Target, the HisH subunit of imidazole glycerol phosphate synthase from Thermotoga maritima: MRIGIISVGPGNIMNLYRGVKRASENFEDVSIELVESPRNDLYDLLFIPGVGHFGEGMRRLRENDLIDFVRKHVEDERYVVGVCLGMQLLFEESEEAPGVKGLSLIEGNVVKLRSRRLPHMGWNEVIFKDTFPNGYYYFVHTYRAVCEEEHVLGTTEYDGEIFPSAVRKGRILGFQFHPEKSSKIGRKLLEKVIECSLSRR

Starting design, a 70-residue minibinder: MNQKIIDKFKQLIELNKNGNKALEQLLEFYLSDDDGDSEEDLFEEVIDITDDADEDSQYILKQIEEEIKK

Folding the sequences together gives this model.
């Protein structure tokens, strides 16, 4: 199994790399690569991490020729996972960057949280619709996804607002929280993601 | 009373409440021990949760201080 982690996005991707590496220890024949540019071969599981601005995230993907590379993974029915900013980039657009198109892999957009208590930071509960582990995960974000209920994999409540903290469309997954900063439950979630990507075969 | 300061206090209270929930969750995982994690692994995870909570609290406190000075 080949796991790729796109490393051109804003923020420190080494936390996710270490989290995925630790989660992969229960599996045989797993390789993990940092991806700065397209490869000839596709990955079985491709992560899109990031922290920061939507426009900068898309600019870095575009400048490194990674938009088409990500889309090829989706077209070839590989697993693609967006984490934090990377989840938001899965959508069509964001209020954070008017006029910038996202990857448009999931129908929807990104809007600012309504709360006056921003950013939403610290631990908060995620309730999944699937067998992913319910519990507290670590969040740090100001914007959130808006999408059709069919794409909602998990929800979180913050200051009276319920929002999708996890999304799915086929083999495309997104998590608004940071599983790599979510201690043991985050590791269990990443193990589940790896399990899912194996079963596509 | 300054509503921005009240909102930041509420944010601090919720941060601490949910930080305790994260620690309770970690302890529950450790007590179930299906993964064979060591006490050293648990200690490092407790430190990480606690350090993140301290950093987040200091950020909020700094914002309160700035608002008071306005």
């Amino acid at each position: 199994m080949r796991i790729g982690i796109i490393s051109v996005g804003p923020g420190n991707i080494m936390n996710l790399y270490r989290g995925v590496k630790r989660a992969s220890e229960n599996f045989e024949d797993v390789s993990i690569e940092l991806v700065e540019s397209p490869r000839n071969d596709l990955y079985d599981l491709l992560f899109i991490p990031g922290v920061g601005h939507f426009g900068e995230g898309m600019r870095r993907l575009r400048e490194n020729d990674l938009i088409d590379f990500v889309r090829k993974h989706v077209e070839d029915e590989r697993y693609v996972v967006g984490v934090c900013l990377g989840m938001q980039l899965l959508f069509e657009e964001s209020e954070e960057a008017p006029g910038v198109k996202g990857l448009s892999l999931i129908e929807g957009n990104v809007v600012k949280l309504r709360s006056r208590r921003l950013p939403h930071m610290g631990w908060n509960e995620v309730i999944f619709k699937d067998t992913f582990p319910n519990g507290y995960y670590y969040f740090v974000h100001t914007y959130r996804a808006v999408c059709e209920e069919e794409h909602v994999l998990g929800t979180t409540e913050y200051d009276g607002e319920i929002f999708p903290s996890a999304v799915r469309k086929g083999r495309i997954l997104g998590f608004q929280f940071h599983p790599e900063k979510s201690s043991k439950i985050g590791r269990k979630l990443l193990e589940k993601v790896i399990e899912c990507s194996l079963s596509r075969r | 009373m300054n509503q921005k300061i009240i909102d930041k206090f509420k944010q601090l209270i919720e941060l601490n409440k949910n930080g305790n929930k994260a620690l309770e969750q970690l302890l529950e995982f450790y007590l179930s021990d299906d993964d064979g994690d060591s006490e050293e692994d648990l200690f490092e995870e407790v430190i990480d949760i606690t350090d993140d909570a301290d950093e987040d609290s200091q950020y909020i406190l700094k914002q309160i201080e700035e608002e008071i000075k306005k």

All structures and binding outcomes here were computed, not measured in experiments. Residues numbered above 70 belong to the target, and lower numbers to the binder unless stated otherwise.

The site combined a hydrophobic center (Met121, Trp123, Tyr136 and Tyr138) with basic flanks: Arg116 and Arg117 in one loop, and Lys181, Lys184, Arg187 and Lys188 in and before a helix. The binder covered it with two helices joined by an acidic loop. Each step edited the template, the best design so far.

## Step 1

Lysine 8 was changed to arginine, isoleucine 49 to methionine and tyrosine 59 to tryptophan. Lys8 had hydrogen-bonded to the Leu118 backbone, Ile49 had touched Trp123 and Ser183, and Tyr59 had covered Pro119 and Met121. The edits were predicted to impair binding severely. No reliable complex emerged, leaving the cause unresolved.

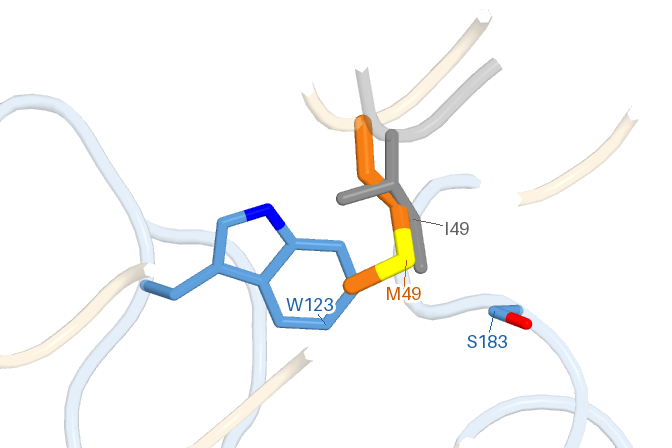
Isoleucine 49 (old side chain, gray) to methionine (new, orange), with target residues Trp123 and Ser183 (blue). Only one of the repeated predictions is pictured each time, with dashes for its possible hydrogen bonds; a bond that most other predictions lack is treated as absent in the text.

## Step 2

The edits were aspartate 7 to glutamine, alanine 22 to leucine and glutamate 45 to tryptophan. Asp7 had paired with Arg116, Ala22 had touched Trp123, and Glu45 had bonded to Ser183 and Arg187. Computed binding went down sharply, and the binder's placement was again uncertain. Removing two acids that faced arginines may have contributed.

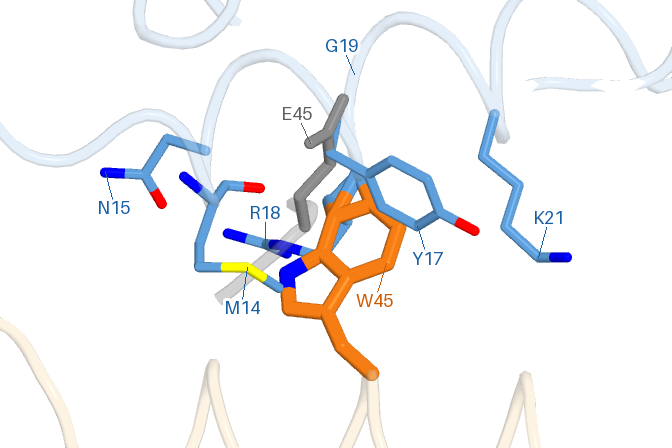
Glutamate 45 to tryptophan, with the old binder overlaid on the new pose near the target's Met14, Tyr17 and Arg18.

## Step 3

Lysine 10 went to glutamate, glycine 19 to phenylalanine and glutamate 45 to aspartate. Lys10 had lain against Arg117, Gly19 had grazed Trp123, and Glu45 had engaged Ser183 and Arg187. This design was predicted to improve binding and became the template.

Glu10 formed a salt bridge with Arg117, Asp45 paired with the target's Arg22, and Phe19 still only grazed Trp123. Relieving charge repulsion at position 10 plausibly helped, although no edit was tested alone.

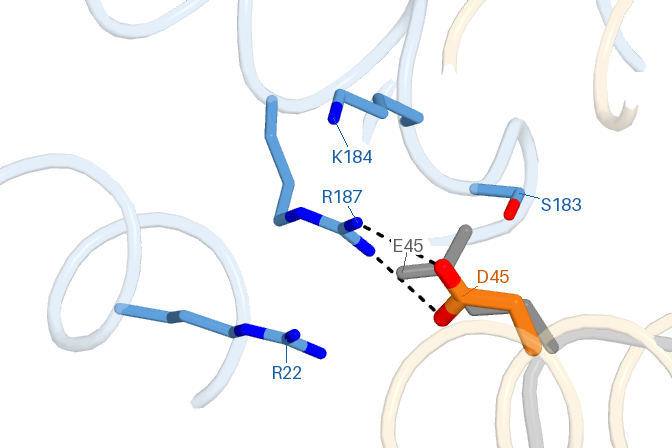
Glutamate 45 to aspartate, with the target's Arg22, Ser183, Lys184 and Arg187.

## Step 4

This step changed phenylalanine 19 to methionine, leucine 26 to aspartate and phenylalanine 29 to leucine. Phe19 had skimmed Trp123, Leu26 had brushed Ser183 and Lys184, and Phe29 had rested on Lys184, Ile185 and Lys188. The set was predicted to be neutral and was not kept. Leu29 retained those partners, suggesting that a ring was unnecessary. Asp26 bonded to the Lys184 backbone, while Met19 made no lasting contact.

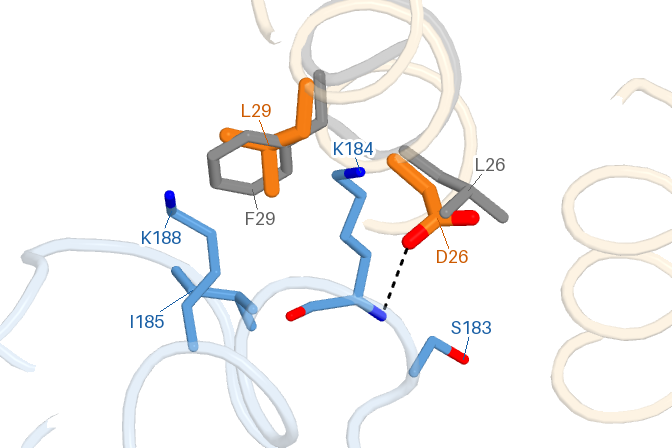
Phenylalanine 29 to leucine and leucine 26 to aspartate, beside Ser183, Lys184, Ile185 and Lys188.

## Step 5

Glutamine 11 was changed to tyrosine, leucine 15 to phenylalanine and aspartate 41 to tryptophan. Gln11 had touched Arg117 and bonded to the Pro119 backbone; Leu15 had grazed Met121, and Asp41 the target's Arg22. The variant was inferior by the score. Tyr11 added Leu118, Phe15 reached Gly122 and Trp41 met the target's Arg22. However, Lys8 and Glu10 lost their polar bonds, perhaps because the larger rings shifted the first helix.

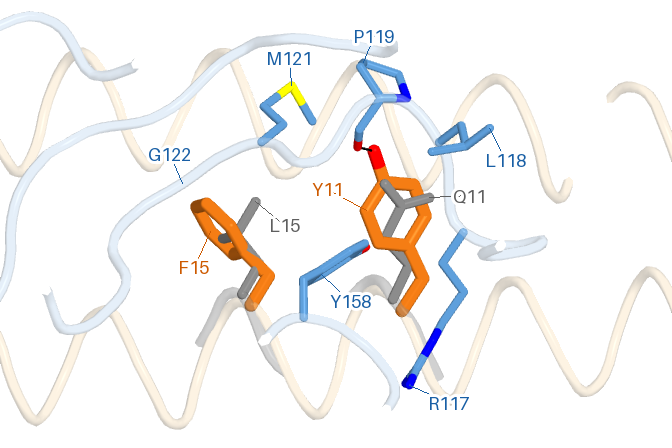
Glutamine 11 to tyrosine and leucine 15 to phenylalanine, near Arg117, Leu118, Pro119 and Gly122.

## Step 6

Next came glutamine 25 to tyrosine, leucine 26 to tyrosine and aspartate 56 to alanine. Gln25 had bonded to the Tyr136 backbone, Leu26 had brushed Ser183 and Lys184, and Asp56 had touched Met121 and hydrogen-bonded to Tyr138. The combination was computed to be unfavorable. Both tyrosines found backbone hydrogen bonds, but Ala56 lost Tyr138 and Ile60 left Met121, losses that may have outweighed the gains.

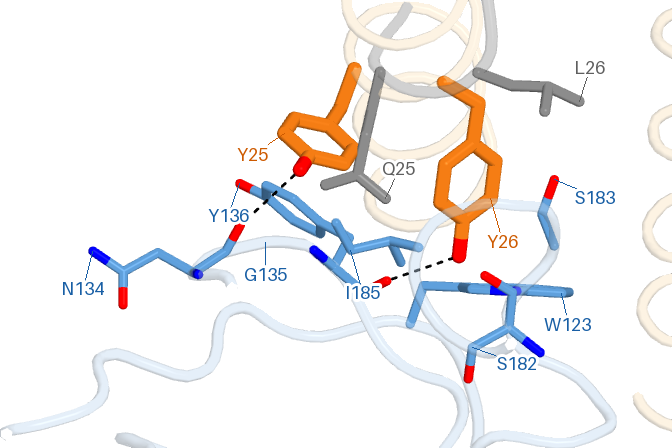
Glutamine 25 and leucine 26 to tyrosine, with Trp123, Asn134, Tyr136 and Ser182.

## Step 7

Glutamine 11 went to isoleucine, asparagine 18 to tyrosine and phenylalanine 29 to serine. The two amides had bonded to the backbones of Pro119 and Trp123, respectively, and Phe29 had spanned Lys184, Ile185 and Lys188. Computed binding went down. Ile11 and Tyr18 gained packing but lost both hydrogen bonds. Ser29, probably too small for its patch, reached only Lys184.

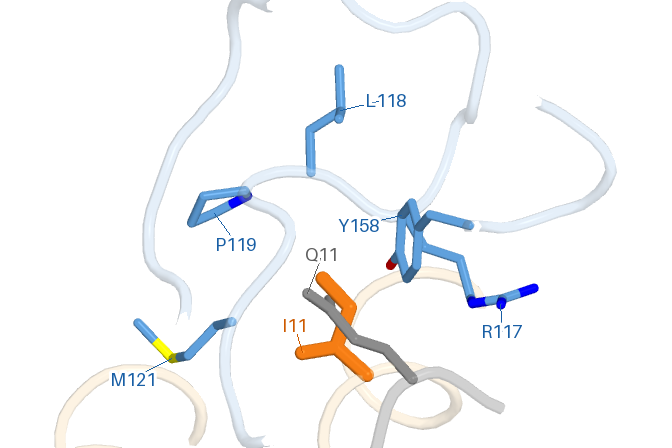
Glutamine 11 to isoleucine, beside Arg117, Leu118 and Pro119.

## Step 8

The edits were glutamate 10 to isoleucine, glutamate 14 to isoleucine and asparagine 18 to glycine. Glu10 had paired with Arg117, Glu14 had lacked a stable partner, and Asn18 had bonded to Trp123. Computed binding was essentially unchanged, so the template stayed. Both bonds vanished and Ile14 made only glancing contacts, but Asp7 now paired with Arg117, possibly compensating.

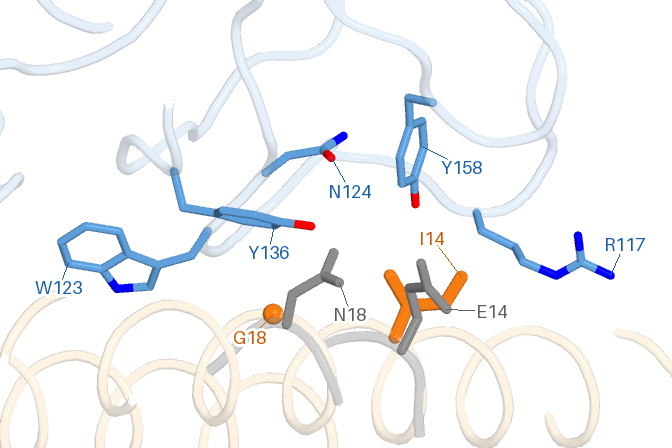
Asparagine 18 to glycine and glutamate 14 to isoleucine, with Arg117, Trp123 and Tyr158.

## Step 9

Glutamine 25 was changed to tyrosine, leucine 26 to aspartate and aspartate 35 to glutamine. Gln25 had contacted Gly135, Tyr136 and Ile185, Leu26 had skimmed Ser183 and Lys184, and Asp35 had paired with Lys184. The edits were predicted to be strongly deleterious. Asp26 gained hydrogen bonds, but Tyr25 lost Ile185 and the Tyr136 backbone bond, and Gln35 disengaged. Since Asp26 had been tolerated in step 4, the other two edits were likelier causes.

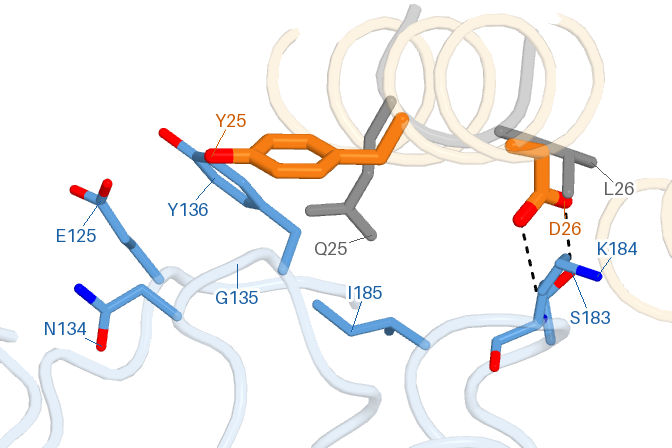
Glutamine 25 to tyrosine and leucine 26 to aspartate, near Gly135, Tyr136, Ser183 and Lys184.

## Step 10

This step changed phenylalanine 9 to valine, asparagine 18 to glycine and isoleucine 49 to methionine. Phe9 had made no lasting target contact, whereas Asn18 and Ile49 had both engaged Trp123. Computed binding went up slightly, and all three edits entered the template.

Val9 stayed off the interface, Gly18 gave up the backbone bond, and Met49 touched Trp123 and Ser183. Leu15, Phe19 and Asp52 also settled against Trp123, so better burial of its indole ring may explain the gain.

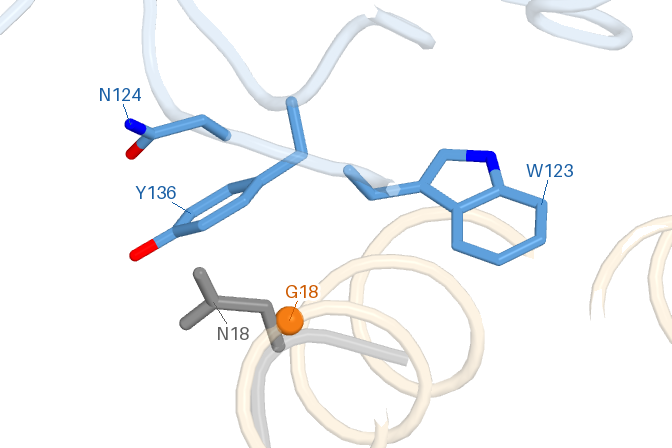
Asparagine 18 to glycine, with Trp123, Asn124 and Tyr136.

## Step 11

Leucine 26 went to valine, phenylalanine 29 to leucine and aspartate 56 to asparagine. Leu26 and Phe29 had lain by Lys184, and Asp56 against Met121 and Tyr138. By the score, the variant was equivalent to the template, which remained. Each replacement kept its predecessor's contacts, including the Tyr138 hydrogen bond, which apparently needed no charge.

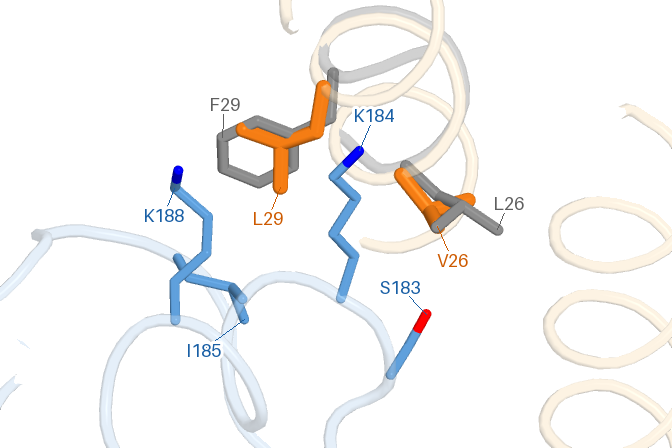
Phenylalanine 29 to leucine and leucine 26 to valine, beside Ser183, Lys184, Ile185 and Lys188.

## Step 12

Glycine 18 was returned to asparagine, alongside leucine 26 to valine and phenylalanine 29 to leucine. Gly18 had grazed Trp123 and Tyr136, and the other two had lain by Lys184. Predicted to be neutral, these edits were set aside. Val26 and Leu29 kept the same partners. Asn18 regained its backbone bond, a gain perhaps offset as Leu15, Asp52 and Ala53 left Trp123.

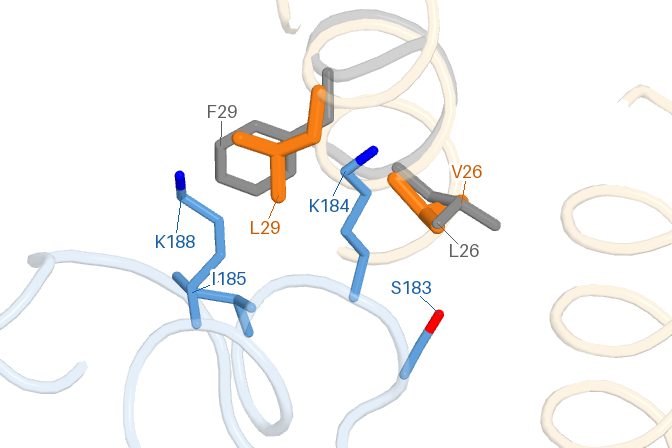
Leucine 26 to valine and phenylalanine 29 to leucine, with Ser183, Lys184, Ile185 and Lys188.

## Step 13

The edits were glutamine 11 to tyrosine, phenylalanine 19 to leucine and methionine 49 to tryptophan. Gln11 had engaged Arg117 and Pro119, while Phe19 and Met49 had pressed against Trp123. Together they were predicted to impair binding. Tyr11 kept its partners, but Lys8 lost its backbone bond, as in step 5. Trp49 lost Ser183, and Leu19 and Leu15 drew back from Trp123, suggesting a looser center.

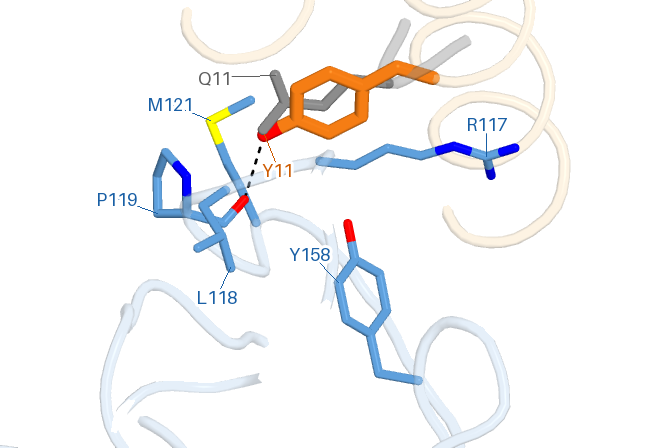
Glutamine 11 to tyrosine, near Arg117, Leu118 and Pro119.

## Step 14

Phenylalanine 29 was changed to leucine, aspartate 52 to leucine and aspartate 56 to asparagine. Phe29 had covered Lys184, Ile185 and Lys188, Asp52 had touched Trp123 and paired with Lys181, and Asp56 had bonded to Tyr138. Slightly superior by the score, this design became the template.

Leu29 and Asn56 preserved their contacts, while Leu52 traded the salt bridge for packing against Tyr138 and Lys181 as well as Trp123. The other two edits had been in the neutral set of step 11, so Leu52 was the likeliest contributor, though not an isolated one.

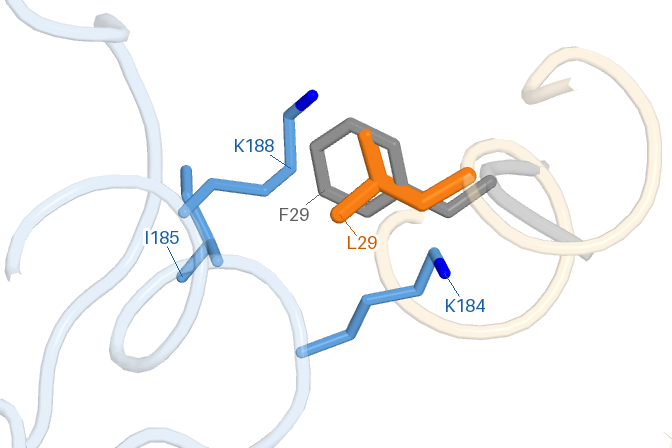
Phenylalanine 29 to leucine, with Lys184, Ile185 and Lys188.

## The resulting design

The best design came from step 14: MNQKIIDKVEQLIELNKGFNKALEQLLELYLSDDDGDSEEDLFEDVIDMTDLADENSQYILKQIEEEIKK

It carried Val9, Glu10, Gly18, Phe19, Leu29, Asp45, Met49, Leu52 and Asn56. Its interface was confidently modelled, and its computed binding was far above that of the start.

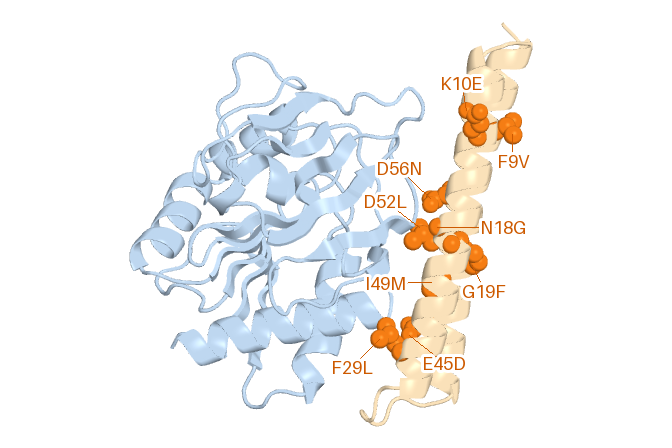
The final complex, with the target pale blue, the binder pale orange and side chains differing from the start as orange spheres.

The predictions favored nonpolar side chains around Trp123, at binder positions 15, 19, 22, 49, 52 and 53, with Tyr59 and Ile60 covering Met121. Leucine or phenylalanine suited position 29. The best designs kept hydrogen bonds from Lys8, Gln11 and Gln25 to the target backbone, and from aspartate or asparagine at 56 to Tyr138, whereas the Asn18 bond appeared dispensable. Acids at 7, 33, 35, 37, 41 and 45 matched the basic rim.

The predictions disfavored combinations that put tyrosine at 11 or 25, shrank 29 to serine or 56 to alanine, or removed the acids at 7, 35 or 45. Added bulk generally did not pay when established polar bonds were lost with it.